# Fitting a minibinder to a DUF2148 domain

The binder covers a surface formed by a helix rich in acidic and small side chains, a nearby strand, and a second helix that runs into a loop of leucines, glycines and glutamates. The target is a DUF2148 domain-containing protein from the Terrabacteria group, and the binder is a 64-residue minibinder with three helices.

Target sequence: MIYDERAIREAQALDIAQKMLVAARTAPKGKGVDVVECAVVDGDERETLACAMEAIGKERGHQFFLRDAGCVRRSQCVVLVGTRAKMQGLNCGYCGFPTCGQKPAEAPCEINAVDVGIALGSAVSRAQLYGVDTRIMFSAGTAAARLGLLGEEVGQVYAIPVSISSKSPFFDRG

Starting binder: RFAEAVRLVREAGSLKVAAGGLRMVEFAERRMERRGELDSPAARRRVERARRELEELIEEDARQ

Co-folded model of the target and the binder:
Amino acid sequence: MIYDERAIREAQALDIAQKMLVAARTAPKGKGVDVVECAVVDGDERETLACAMEAIGKERGHQFFLRDAGCVRRSQCVVLVGTRAKMQGLNCGYCGFPTCGQKPAEAPCEINAVDVGIALGSAVSRAQLYGVDTRIMFSAGTAAARLGLLGEEVGQVYAIPVSISSKSPFFDRG
Amino acid sequence: RFAEAVRLVREAGSLKVAAGGLRMVEFAERRMERRGELDSPAARRRVERARRELEELIEEDARQ
């Protein structure tokens, strides 16, 4: 078989994204209770994500959501990393409530947010080994959460679009 | 979340986006089922409603 590099970029990006998911899963977690959720969006589902981003951007008056939707459309795939509000039971107070028993069920657990941050960093670091371009996007993560993509209880989501090209689309302001 | 997903997808007005929305709901449903999150009858109804609405939207679009 002969594989045209231009024709197989989406498959290559998906393979790398799957390795990023391994990095996100194996990243250190604060208590060993692993509430991190991960997925990859490719193909036509990127358009659904981008349209959701545009609708949210118009609704909230956030123009950068529209720009970021364009980045998602130009990417080969999008890694998602998210978490749920479920408390860890450490009574650390970092969420701003003195104990976990005083935290409202829907308010985020700060330890879970830190675990997502570590997972995101591990995923981006893994991607660098393969020379792909990435950018952590709040906007695309918000759209994925609003779509319920990782499940109804996964309300805090960040996205990492992955691009294979000669020029990164994610740092070009124009 | 799923009612919001249907609204966002409906606003796009295209078969491609509606089909993508349906696949996303089906993915979320399978994930929730594996984790026991569909044991709640209310959660099951929300997911089923969203799926049905997206299927109807796709069916309407296919007739054009």

All structures and binding outcomes here come from computation rather than experiment. Each design is made from, and compared with, the best binder so far, called the template. Substitutions are always in the binder, and target residues are identified as such.

## Design 1: S40D

Q: S40 lies in a loop and makes no steady target contact. Predict the outcome of S40D on complex formation.

A: Complex formation is predicted to be favoured, and S40D joins the template. D40 makes no steady contact either. Elsewhere, E4 no longer sits near the like charge of target E59, which may help, but no direct contact explains the gain.

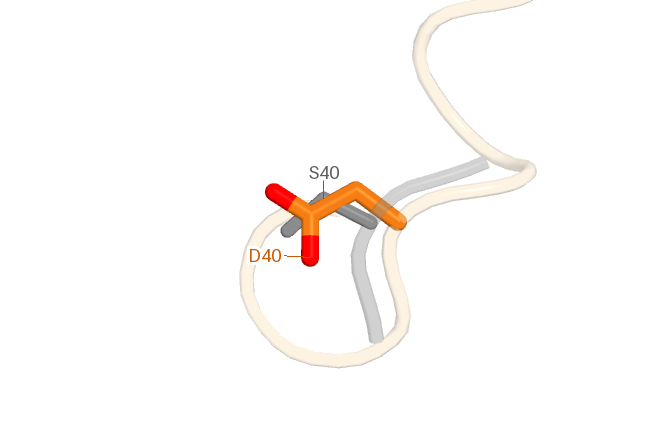
S40D, with the old side chain gray and the new one orange; target residues, blue in close-ups, are too distant to appear. In every panel, a dashed line is a polar contact in that particular model; the text follows the consensus of the predictions, so the two can differ.

## Design 2: M24L

Q: M24, in helix 2, rests against target E45, T48, L147 and L149. Does M24L strengthen or weaken the complex?

A: It is predicted to weaken it, so M24 stays. Leucine keeps the other partners but misses target L147, and L8 loses target R146. The longer, unbranched methionine probably fits this site better.

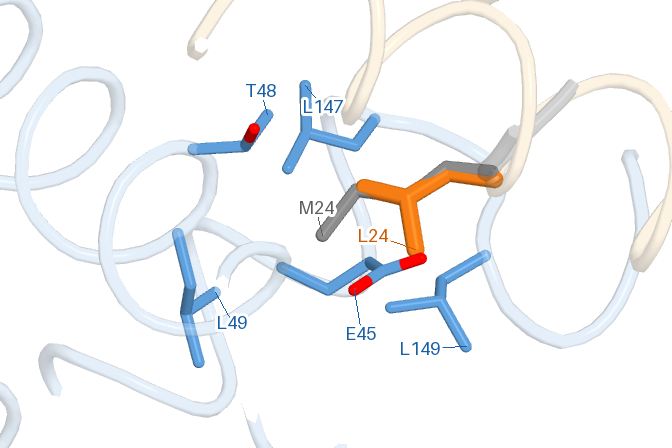
M24L among target E45, T48, L49, L147 and L149.

## Design 3: E4D/V9I

Q: In helix 1, E4 packs against target R146 and forms a salt bridge with it, while V9 grazes target T48 and L147. Tag E4D/V9I as better, worse or a tie.

A: Better, by prediction, and both substitutions are carried forward. D4 keeps the salt bridge without the packing, and I9 settles against target L147. The larger hydrophobic side chain may fill a gap, though neither substitution can be credited alone.

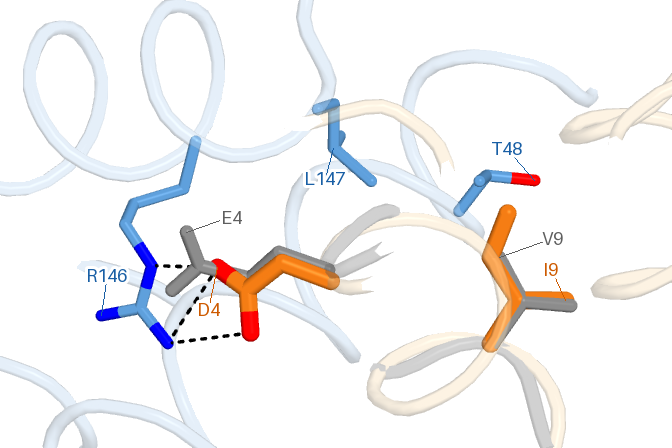
E4D/V9I with target T48, R146 and L147.

## Design 4: F2V

Q: F2, in helix 1, lies against target G148 and E152. Is F2V good or bad for binding?

A: Very bad, as computed, so F2 stays. Valine only brushes target E152, and F27, M32 and R35 lose contacts along the same target loop. The broad ring probably helps seat the binder there.

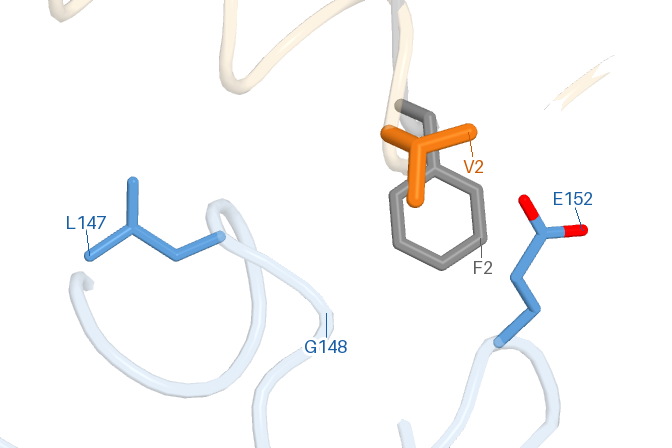
F2V beside target L147, G148 and E152.

## Design 5: V25I/E29K

Q: Neither V25 nor E29, both in helix 2, touches the target consistently. Assess whether V25I/E29K damages binding.

A: It doesn't; predicted binding is about the same, and the template is unchanged. I25 grazes target L147, and K29 finds no steady partner. Losses elsewhere, including the V17 backbone hydrogen bond to target T48, carry no evident net cost.

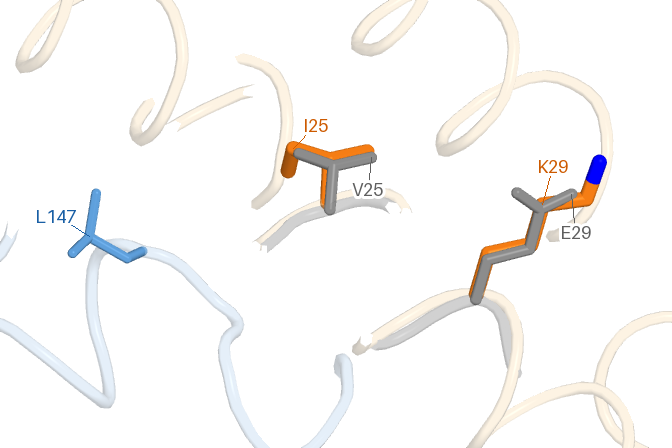
V25I/E29K with target L147.

## Design 6: K16H

Q: K16, in helix 2, lies against target D44 and E47, forming a salt bridge with the former. What would you expect from K16H?

A: Expect much weaker binding; K16 stays. The variant cannot be placed reliably on the target, so its contacts are unknown. Histidine is shorter and mostly uncharged at neutral pH, which probably makes it a poor partner for this acidic patch.

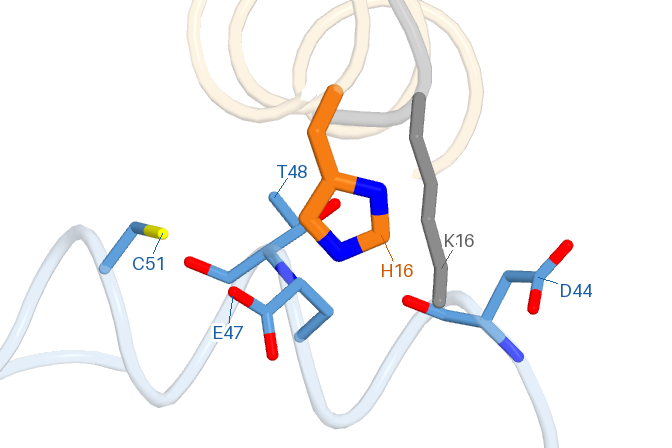
K16H, overlaid on the template's pose, with target D44, E47, T48 and C51.

## Design 7: R46N

Q: R46, in helix 3, forms a salt bridge with target E152. Predict how R46N affects complex formation.

A: Complex formation is predicted to be disfavoured, and R46 is kept. N46 has no steady target contact, while F2 and M32 lose packing on the target loop. A short, neutral asparagine presumably cannot replace the charged tether.

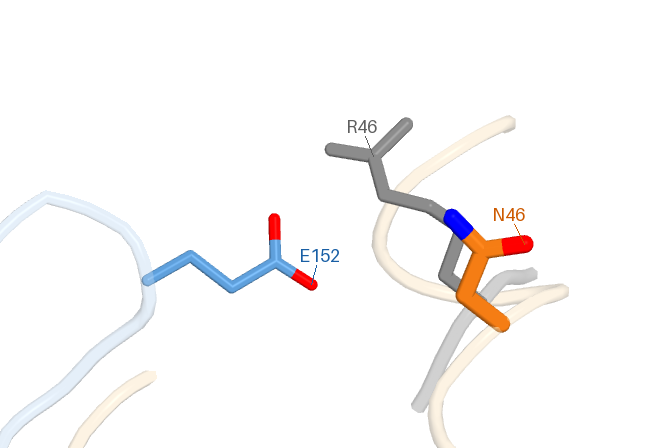
R46N with target E152.

## Design 8: A5L

Q: A5, in helix 1, sits against target L147. Does A5L strengthen or weaken the complex?

A: It weakens the modelled complex, so A5 stays. Leucine still meets target L147 and D4 gains packing on target R146, but F2, I9 and F27 lose target G148, L147 and A39, respectively. The extra bulk may prop the surfaces apart.

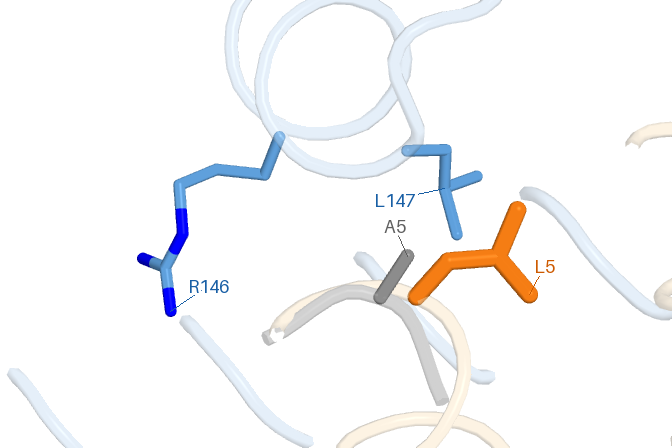
A5L beside target R146 and L147.

## Design 9: M24L

Q: With E4D/V9I now in the template, M24 touches target E45, T48 and L149. Tag M24L here as better, worse or a tie.

A: Worse, by a large predicted margin, and it is dropped. Leucine has the same partners, but M32 loses target G151 and E152, and R35 loses its hydrogen bond to the backbone of target L150. Branching may shift how helix 2 sits.

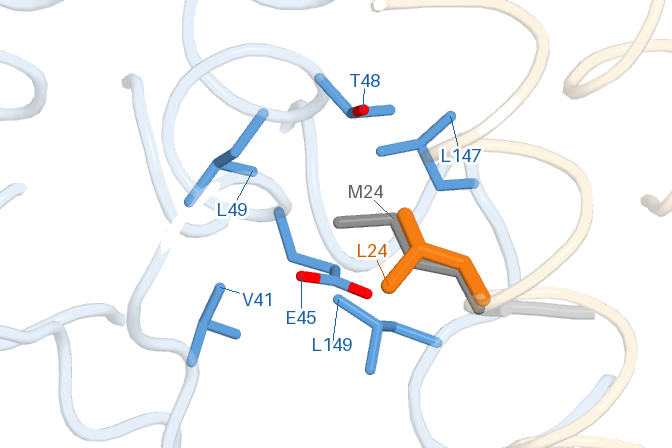
M24L surrounded by target V41, E45, T48, L49, L147 and L149.

## Design 10: E11L/R51E

Q: E11, in helix 1, is near the like charge of target E59, while R51, in helix 3, has no steady target contact. Is E11L/R51E good or bad for binding?

A: Very bad, in the prediction, and neither substitution is kept. The binder adopts a different pose, in which neither new residue steadily touches the target. The contacts do not reveal which substitution is responsible, or why.

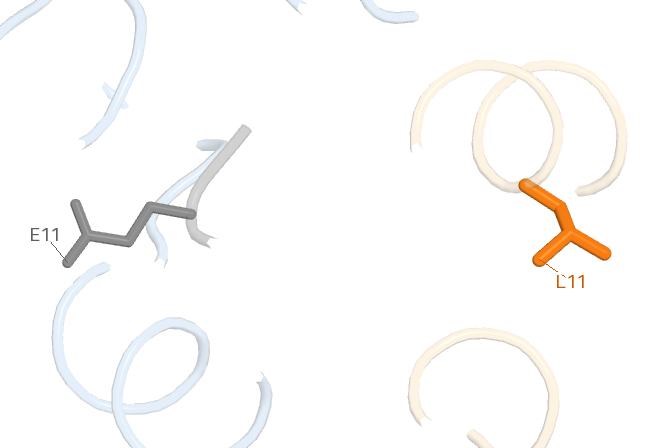
E11L, with the old binder overlaid on the new pose and no target residue near enough to draw.

## Design 11: A5F

Q: The methyl group of A5 meets target L147. Assess whether A5F damages binding.

A: It does; predicted binding suffers greatly, and alanine stays. F5 still touches target L147, but F2 and I9 lose the same contacts as with A5L, and R31 moves its hydrogen bond from the backbone of target C38 to that of target L150. Both replacements suggest that this position has little spare room.

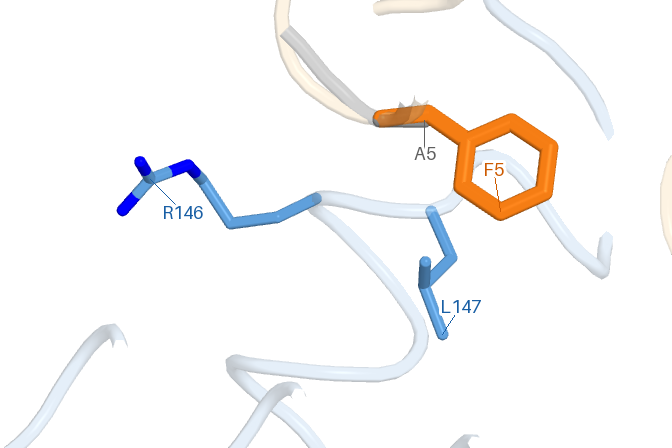
A5F beside target R146 and L147.

## Design 12: L8W

Q: L8, in helix 1, contacts target I56 and R146. What would you expect from L8W?

A: Expect stronger binding, probably; L8W enters the template. Tryptophan keeps both partners, adds target A52, A55 and E59, and forms a hydrogen bond with that glutamate. Its broad ring and NH group seem suited to a hydrophobic patch with an acidic edge. Elsewhere, I9 shifts from target L147 to target T48, A28 gains target L149, and A12 loses target C51.

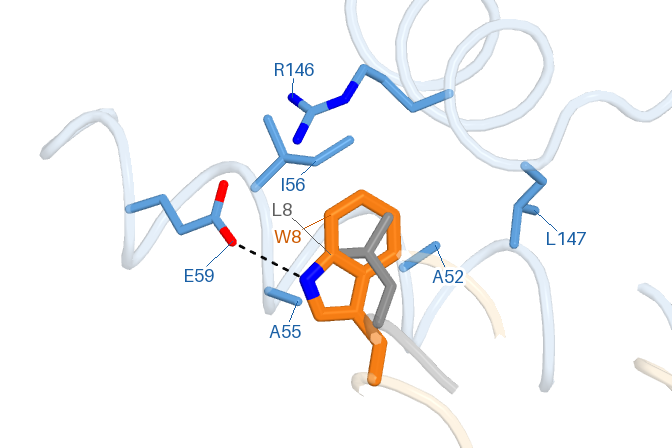
L8W with target A52, A55, I56, E59, R146 and L147.

## Design 13: M24L

Q: In the template carrying W8, M24 still rests on target E45, T48 and L149. Does M24L strengthen or weaken this complex?

A: It weakens it greatly, as modelled, and M24 stays. Leucine keeps those partners and R23 gains a salt bridge with target D44, but F2, M32 and R35 lose packing on target G148, G151 and R84, respectively. Again, side-chain shape appears to matter beyond the immediate neighbours.

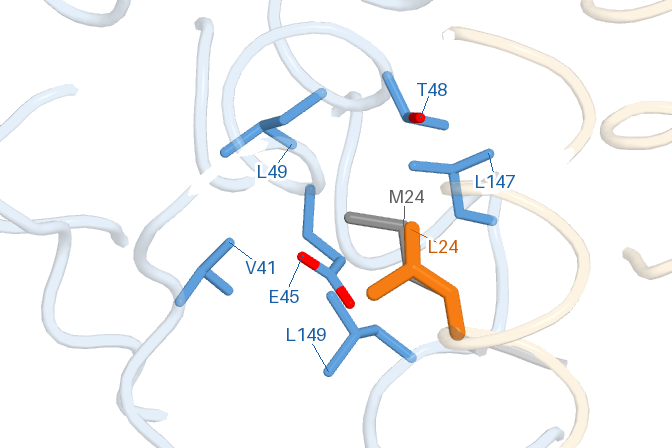
M24L among target V41, E45, T48, L49, L147 and L149.

## Design 14: E59A

Q: The binder's own E59, in helix 3, has no steady target contact. Tag E59A as better, worse or a tie.

A: Far worse, by computation, so the glutamate stays. Alanine finds no steady partner either. M24 gains target L147, while F2, M32 and R35 lose contacts with the target loop. An effect through the binder's fold is possible, but local contacts offer no explanation.

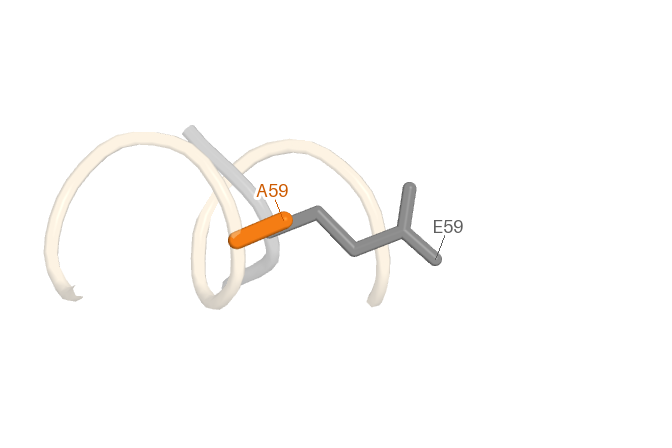
Binder substitution E59A, with no target residue close enough to show.

## Design 15: E11L

Q: In the current template, E11 has no consistent partner on the target. Is E11L alone good or bad for binding?

A: Very bad, as predicted, and E11 is kept. Leucine makes no steady contact, R35 loses packing on target R84, and binder E37 loses its hydrogen bonds to the backbone of target E152 and E153. The effect seems indirect, and suggests that E11L may also contribute to the result of E11L/R51E.

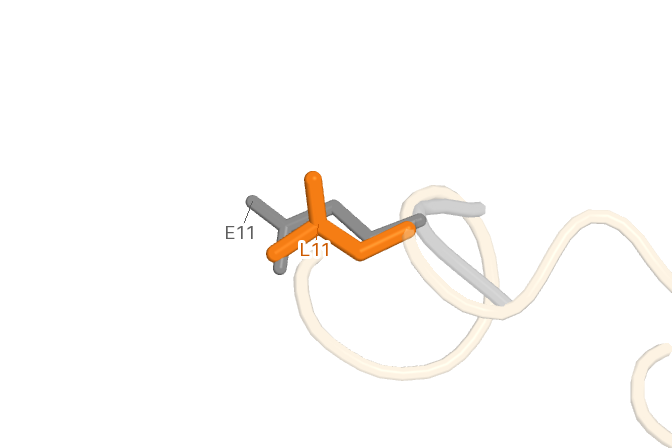
E11L, with no target residue within drawing distance.

## Design 16: V25I

Q: V25, in helix 2, makes no lasting target contact. Is V25I alone good or bad for binding?

A: Very bad, in the model, so valine stays. I25 has no steady partner, and binder E37 loses its hydrogen bonds to the backbone of target E152 and E153. The cause is unclear: V25I/E29K ties on the earlier template, so either the absence of E29K or the presence of W8 could account for the difference.

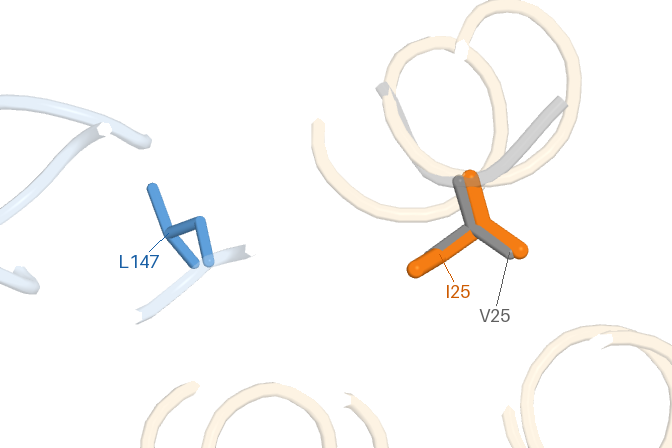
V25I, with no target residue near enough to appear.

## The best design: E4D/L8W/V9I/S40D

Design 12 is the best overall. It is predicted to bind far better than the starting binder, and its interface is modelled with confidence.

Final sequence: RFADAVRWIREAGSLKVAAGGLRMVEFAERRMERRGELDDPAARRRVERARRELEELIEEDARQ

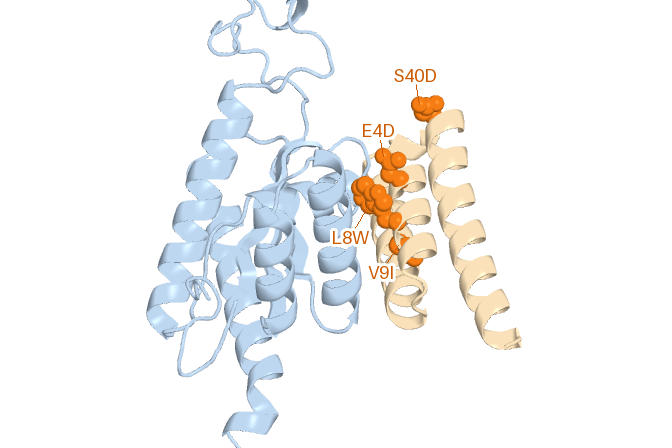
The whole final complex, with the target pale blue, the binder pale orange and the side chains that differ from the start as orange spheres.

## What this target wants from a binder

The predictions favour a hydrophobic centre built from binder helices 1 and 2, with side chains matched in size and shape. That means an aromatic ring at position 2 against the target loop, a small residue at 5 facing target L147, tryptophan at 8 spanning the two target helices, and flexible methionine at 24. I9, V17, F27, A28 and M32 extend the modelled packing.

Around that centre, they favour complementary charges: K16 for target D44, R46 for target E152, and an acidic residue at 4 for target R146. The model also pairs R7 with target E59, R23 with target E45, and R31 and R35 with target E37, although no design varies these arginines.

The predictions argue against shrinking F2, enlarging A5, putting leucine at 24, or giving up the long, positive side chains at 16 and 46. Positions without steady target contact also deserve care: aspartate is favoured at 40, whereas E11L, V25I and E59A each sharply weaken the predicted binding of the final binder.